Nanobody design against a Mycobacteroides helix-turn-helix regulator

The target, a transcriptional regulator or one domain of it: MTISTDYAPAPVWDMADRLAKSLRVADMTAGEMADYLEVHRNTVGAWLKGRSEPKRPQLIAWSLRTGLSYDWIKDGTVPAPPNGPDGDESCPGESNPRPIHYE

The starting nanobody: QVQLQESGGGLVQAGGSLRLSCAASAAIFSSGLIGWYRQAPGKERAAAAAATSDGDTWAADSVKGRFTISRDNAKNTVYLQMNSLKPEDTAVYYCAADRGRGRYFNYWGQGTQVTVSS

Predicted complex (target, then binder):
Amino acid sequence: MTISTDYAPAPVWDMADRLAKSLRVADMTAGEMADYLEVHRNTVGAWLKGRSEPKRPQLIAWSLRTGLSYDWIKDGTVPAPPNGPDGDESCPGESNPRPIHYE
Amino acid sequence: QVQLQESGGGLVQAGGSLRLSCAASAAIFSSGLIGWYRQAPGKERAAAAAATSDGDTWAADSVKGRFTISRDNAKNTVYLQMNSLKPEDTAVYYCAADRGRGRYFNYWGQGTQVTVSS
Repeated sequence: MTISTDYAPAPVWDMADRLAKSLRVADMTAGEMADYLEVHRNTVGAWLKGRSEPKRPQLIAWSLRTGLSYDWIKDGTVPAPPNGPDGDESCPGESNPRPIHYE
Repeated sequence: QVQLQESGGGLVQAGGSLRLSCAASAAIFSSGLIGWYRQAPGKERAAAAAATSDGDTWAADSVKGRFTISRDNAKNTVYLQMNSLKPEDTAVYYCAADRGRGRYFNYWGQGTQVTVSS
């Protein structure tokens, strides 16, 4: 749902924001992700600030390590689930079954 | 209901090859990412290889050059070709799919055992 505003619109989520959110949900530091991807810490920092973007294999690895959706990380896509009503929620989940989920 | 089903595991000699299959329902197969995880005894489950619906792939450094992932869209099946197998590759291999909920991978197979003997 697009909200028309009577004042300045809120900033739009970009890939850098989704990368940062995914680290927080996965309870990971930028340094830990840099080690996993075998890149320098400054490279991840640049991605988190939106100064550059990971390449596709790095985005795949990011998704696999954090457990967050590849499509959402890449372009913000949140498709409807195949057998649930939950597809119209605008934000990614706060939970991550891999690092801290005991659900 | 089984939404992902692995097959092709077994016992193989070091240096040998094995091909794992992951059959998925059409709804799950359309996911943006389908991958293979493995869990060796006493270790955490770790991603081994993955493929996107648009043809990008990734493989972990420990298997790069030896494992190849591919998709057969007509059969809704993902394959993991494992060559030059080592005893360290011994694990339960799981197929998993990302259905785009934004929060976590929701679909996992039951796993297939791969055992590599020296």

The target's site combines helical residues, including Arg56, Ile60, Ser63, Leu64 and Tyr70, with a loop spanning Gly67 to Ser69. The binder initially meets the helices with CDR1 and CDR2, and the loop with CDR3. Numbering is sequential along each chain, not by antibody convention. All structures and binding effects here are computed, and only experiments could confirm them. Each step mutates the template, meaning the best binder so far, and is compared with it.

Q: What do G32H and L33K in CDR1, with G102S in CDR3, do?

A: The predicted effect is strongly negative, and no reliable pose emerges. The template's Leu33 rests against the target's Ile60, Leu64 and Tyr70, so lysine would probably bury a charge in a hydrophobic patch. Replacing either glycine may also contribute.

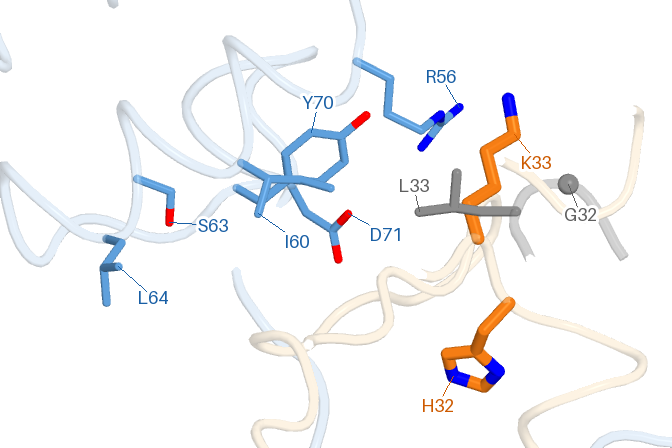
L33K and G32H near the target's Ile60, Leu64 and Tyr70, with old side chains gray, new ones orange and target residues blue. In every panel, a dashed line is a polar contact in that particular model; only those that persist from model to model count as bonds in the text.

Q: How does D54E in CDR2 fare alongside R101D in CDR3?

A: The calculation favors this pair, which becomes the template. Binder Glu54 keeps aspartate's salt bridge to the target's Arg56, with a longer reach. Binder position 101 still only grazes the target around Pro81 and Asp86, while binder Tyr104 gains contact with the target's Leu68. These modest changes do not reveal which mutation helps.

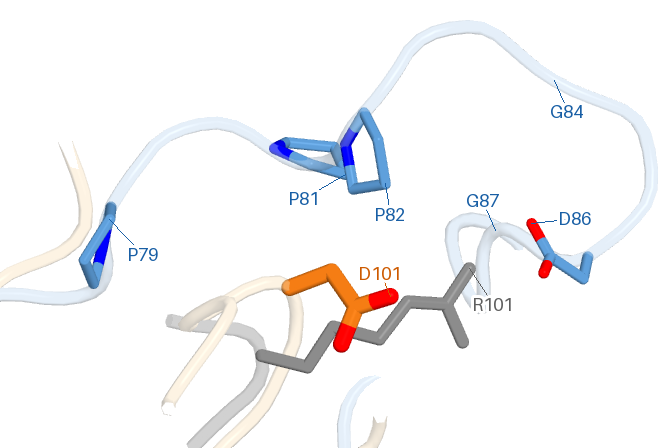
R101D beside the target's Pro79, Pro81 and Asp86.

Q: What follows from A50Y and T52W in CDR2, plus Y107M in CDR3?

A: By the model, this variant is far less likely to bind, and its placement is uncertain. The template's Ala50 sits against the target's Leu64, and its Thr52 against Ile60 and Tyr70, where aromatic rings may be too bulky. The step also replaces the tyrosine lying on the target's Pro82.

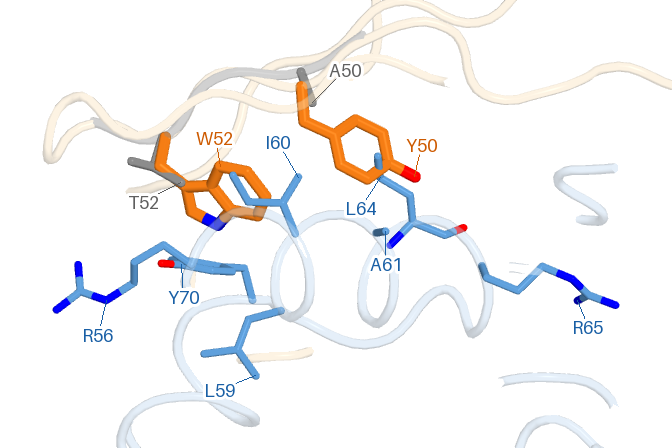
A50Y and T52W laid onto the earlier pose, near the target's Ile60, Leu64 and Tyr70.

Q: What happens with D98N and G100S in CDR3?

A: The change is computed to be unfavorable. Binder Asp98 hydrogen-bonds to the target's Ser69 and the backbone of Tyr70, whereas neutral asparagine bonds to the Leu68 backbone instead. Binder Ser100 merely brushes the target's Pro79. Binder Arg103 also loses its backbone bond to the target's Ser69, suggesting a looser hold on the loop.

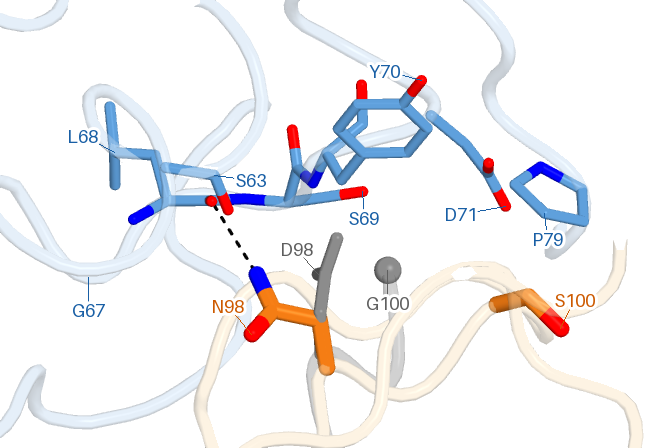
D98N and G100S with the target's Leu68, Ser69, Tyr70 and Pro79.

Q: How does the model treat T57L in CDR2 with Y104E and F105Y in CDR3?

A: It strongly disfavors them. The pose shifts, and binder Glu104 gives up tyrosine's packing on the target's Leu68 and Pro97. Binder Tyr105 still meets the target's Leu64 but lacks phenylalanine's backbone bond to Gly67, while binder Leu57 makes no lasting contact. CDR3 appears to slip off the loop.

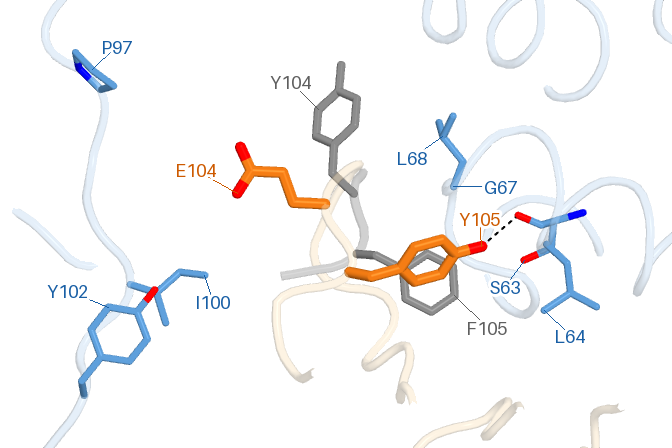
Y104E and F105Y near the target's Leu64, Gly67, Leu68 and Pro97.

Q: What about I34V in CDR1, with G100S and R103S in CDR3?

A: The predicted effect is negative. Binder position 34 stays out of contact, while Ser100 gains packing on the target's Pro79 and a bond to the Ala80 backbone. However, the pose moves, and binder Ser103 loses arginine's backbone bond to the target's Ser69 and its packing on Trp72. Binder Asp98 loses its Ser69 bond too, so the losses plausibly outweigh the gains.

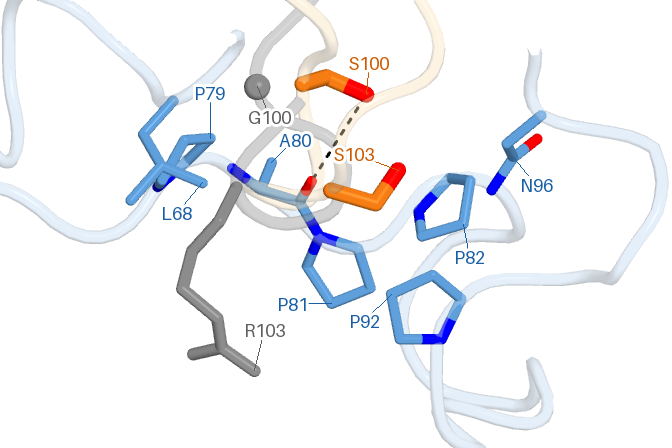
R103S and G100S near the target's Leu68, Pro79 and Ala80.

Q: What comes of W58V in CDR2 and G102M in CDR3?

A: Binding becomes much less likely, by the model, with no dependable pose. The template's Trp58 spreads across the target's Pro57, Ile60, Ala61 and Leu64, a surface valine is probably too small to cover. Methionine also adds bulk near the target's Ser69.

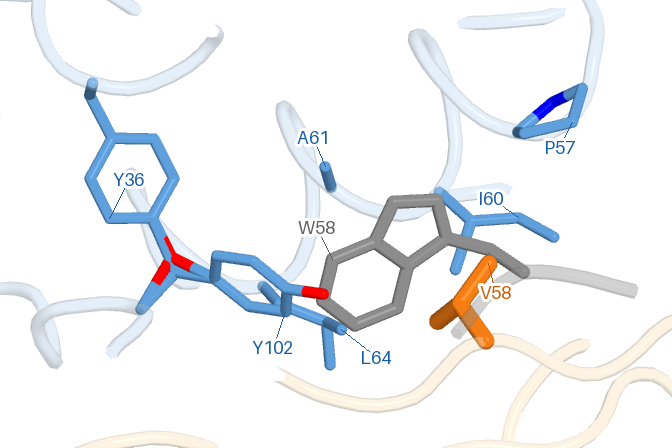
W58V facing the target's Pro57, Ile60, Ala61 and Leu64.

Q: And W58I, paired with G100W?

A: This is computed to be highly unfavorable, and the complex cannot be placed with confidence. Isoleucine is hydrophobic but lacks the broad face that tryptophan lays on the target's helix. A ring at binder position 100 might also crowd the target's Pro79 and Ala80.

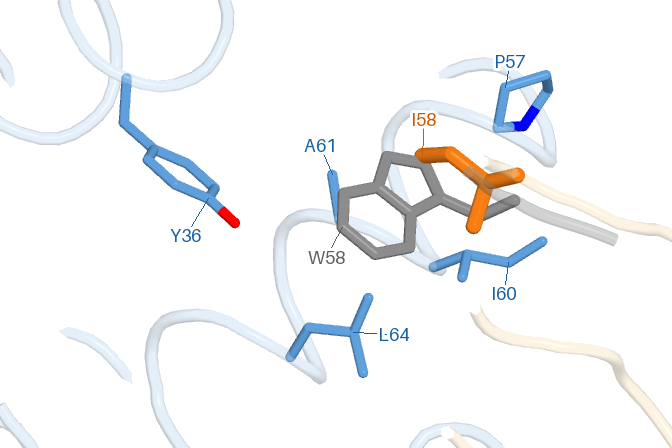
W58I against the target's Pro57, Ile60, Ala61 and Leu64.

Q: What is the effect of I34M in CDR1, with R99L and D101R in CDR3?

A: The calculation disfavors it. Binder Arg101 gains a salt bridge to the target's Glu89 and packs on Pro81, while binder Met34 and Leu99 offer little contact. But the pose changes, and CDR3 loses backbone bonds to the target's Gly67 and Ser69, which the new ion pair apparently cannot offset.

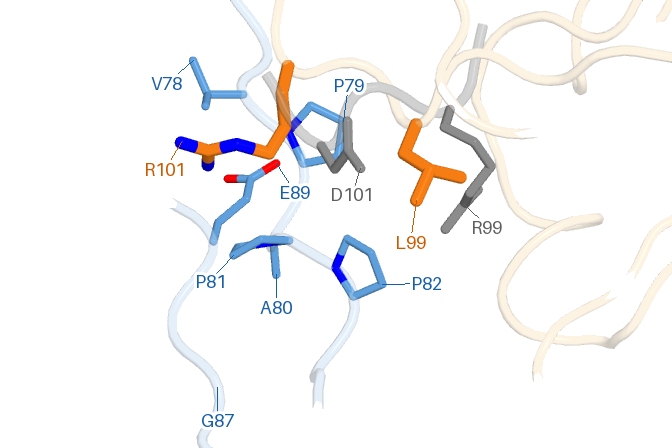
D101R and R99L near the target's Pro79, Pro81 and Glu89.

Q: Where do E54Q, W58T and D98S lead?

A: The predicted effect is sharply negative, leaving no trustworthy pose. Glutamine lacks the charge that pairs with the target's Arg56, threonine offers little surface to Ile60 and Leu64, and serine replaces the carboxylate bonded to Ser69. Their shares cannot be separated.

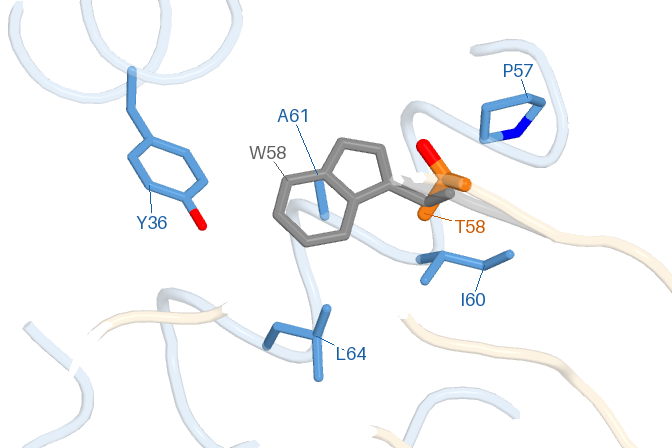
W58T laid onto the earlier pose, by the target's Ile60, Ala61 and Leu64.

Q: How do G32F in CDR1 and Y104K in CDR3 compare with the template?

A: They make the nanobody less likely to bind, by the model. Binder Phe32 finds no steady partner. In a shifted pose, binder Lys104 trades packing on the target's Leu68 and Pro97 for packing and a backbone bond at Gly67. Binder Asp98 and Arg103 lose their bonds to the target's Ser69, a likely cost.

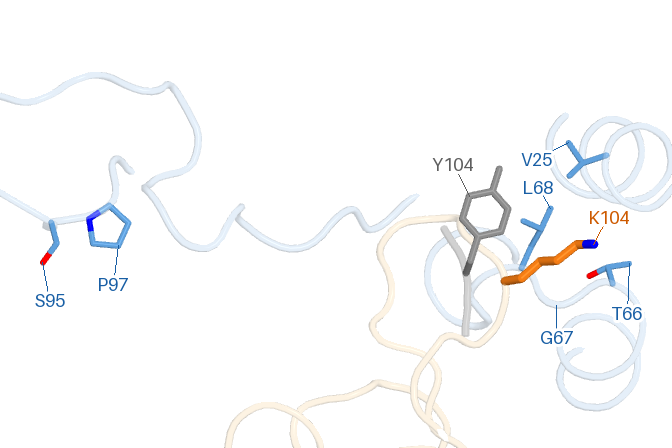
Y104K near the target's Gly67, Leu68 and Pro97.

Q: What results from combining W58I, D98T and R103T?

A: The combination is heavily disfavored by the calculation, and no convincing pose is found. The binder gives up its large ring on the target's helix and changes both residues bonded to the target's Ser69, probably weakening both parts of the interface.

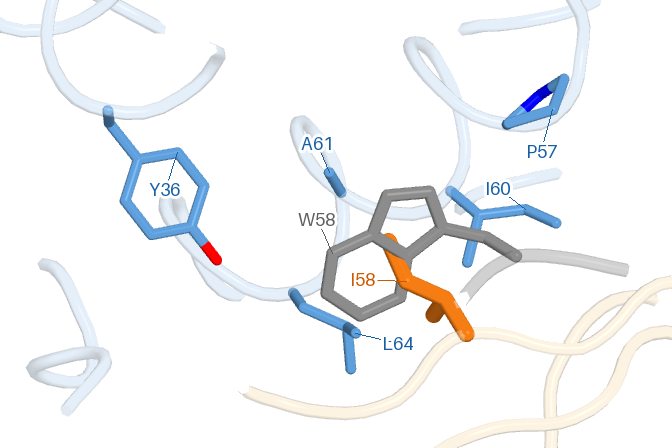
W58I beside the target's Pro57, Ile60, Ala61 and Leu64.

Q: What do D98G, R99D and Y104N do in CDR3?

A: The predicted effect is positive, and this becomes the template. The pose shifts: binder Gly98 leaves the interface, while Asp99, replacing a scarcely engaged arginine, bonds to the target's Ser69 and packs on Pro79, despite the like charge of Asp71 nearby. Binder Asn104 exchanges tyrosine's packing for hydrogen bonds to the target's Ser63 side chain and the backbones of Ser63, Gly67 and Leu68. An amide, both donor and acceptor, suits such exposed backbone. Binder Gly102 takes over the Ser69 backbone bond from Arg103. This network seems to outweigh lost packing of the binder's framework Tyr37 and Ala47 on the target's Leu64.

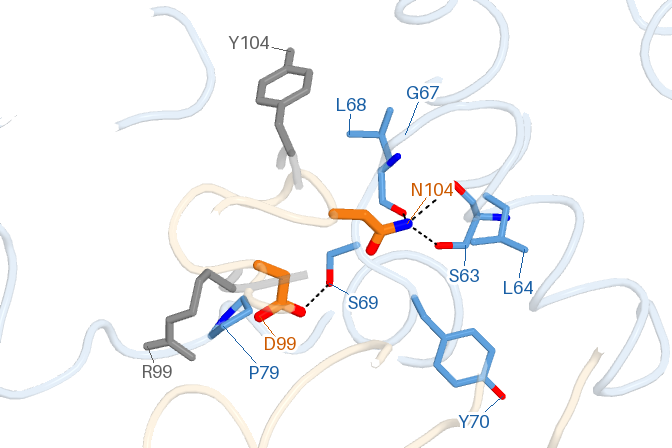
Y104N and R99D near the target's Ser63, Gly67, Leu68 and Ser69, with the old binder laid onto the new pose.

Q: What happens when D99S, D101R and N104Y enter this CDR3?

A: The result is computed to be very unfavorable. As the pose moves, binder Ser99 leaves the target's Ser69 for Pro82, and the previously unengaged position 101 meets Pro81. Binder Tyr104 touches the target's Gly67 without asparagine's hydrogen bonds, and binder Gly102 loses its Ser69 bond. The polar network's collapse is the likely cause.

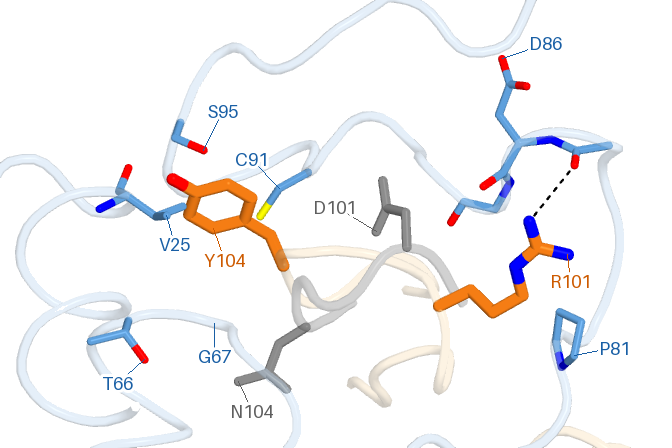
N104Y and D101R near the target's Gly67, Pro81 and Asp86.

Q: How do T52I, W58M and G102V fare?

A: The model finds binding far less likely and settles on no pose. Isoleucine enlarges the side chain facing the target's Ile60 and Tyr70, and flexible methionine may poorly mimic tryptophan's flat ring. Valine could also restrict the binder's backbone where it bonds to the target's Ser69.

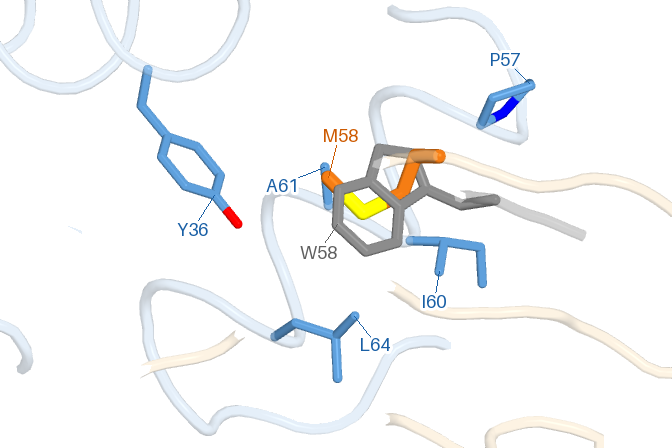
W58M opposite the target's Ile60, Ala61 and Leu64.

Q: What about N104Y with N106L in CDR3?

A: The calculation strongly disfavors the pair. In an altered pose, binder Tyr104 packs along the target's Gly67 to Ser69 and keeps the Gly67 backbone bond, but loses those to Ser63 and Leu68. Binder Tyr37 regains the target's Leu64, while Gly102 loses Ser69. Binder position 106 has no stable contact before or after, so losing asparagine at 104 is the likelier explanation.

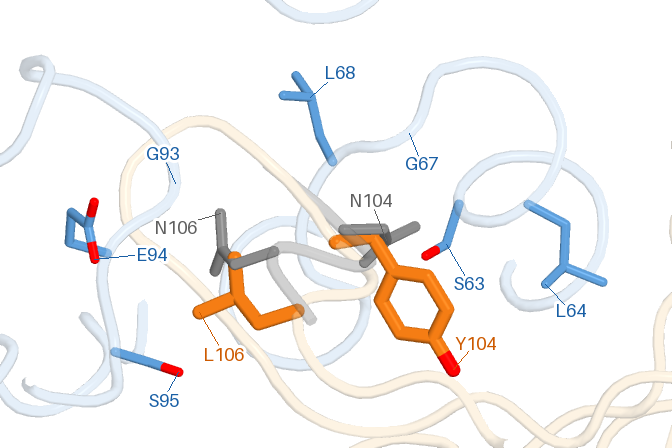
N104Y and N106L near the target's Ser63, Gly67 and Leu68.

The best design carries D54E, D98G, R99D, R101D and Y104N. It has a confidently modelled interface and is computed to be far more likely to bind than the start.

Its sequence: QVQLQESGGGLVQAGGSLRLSCAASAAIFSSGLIGWYRQAPGKERAAAAAATSEGDTWAADSVKGRFTISRDNAKNTVYLQMNSLKPEDTAVYYCAAGDGDGRNFNYWGQGTQVTVSS

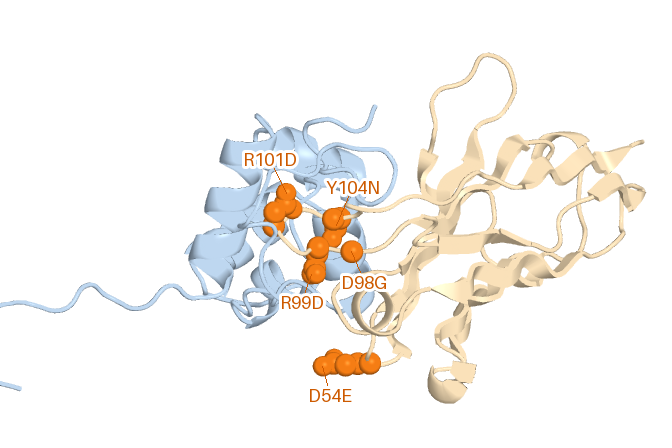
The final complex, with the target pale blue, the binder pale orange and side chains that differ from the start as orange spheres.

The predictions favor covering the target's Ile60, Leu64 and Tyr70 patch with binder Leu33, the broad Trp58 ring, Phe105, and small side chains at 50 and 52. They favor acids at binder positions 54 and 56 for the target's Arg56, with Glu54 also reaching Lys74. Along the target's Ser63 to Ser69, they favor hydrogen bonds from the binder's Asp99, Gly102 and Asn104.

Since mutations always come in groups, the cautions are inferences. The predictions argue against shrinking the binder's Trp58, putting charge or extra bulk against the hydrophobic patch, returning to tyrosine at binder position 104 in the final CDR3, and gaining peripheral contacts at the expense of bonds to the target's Gly67 and Ser69.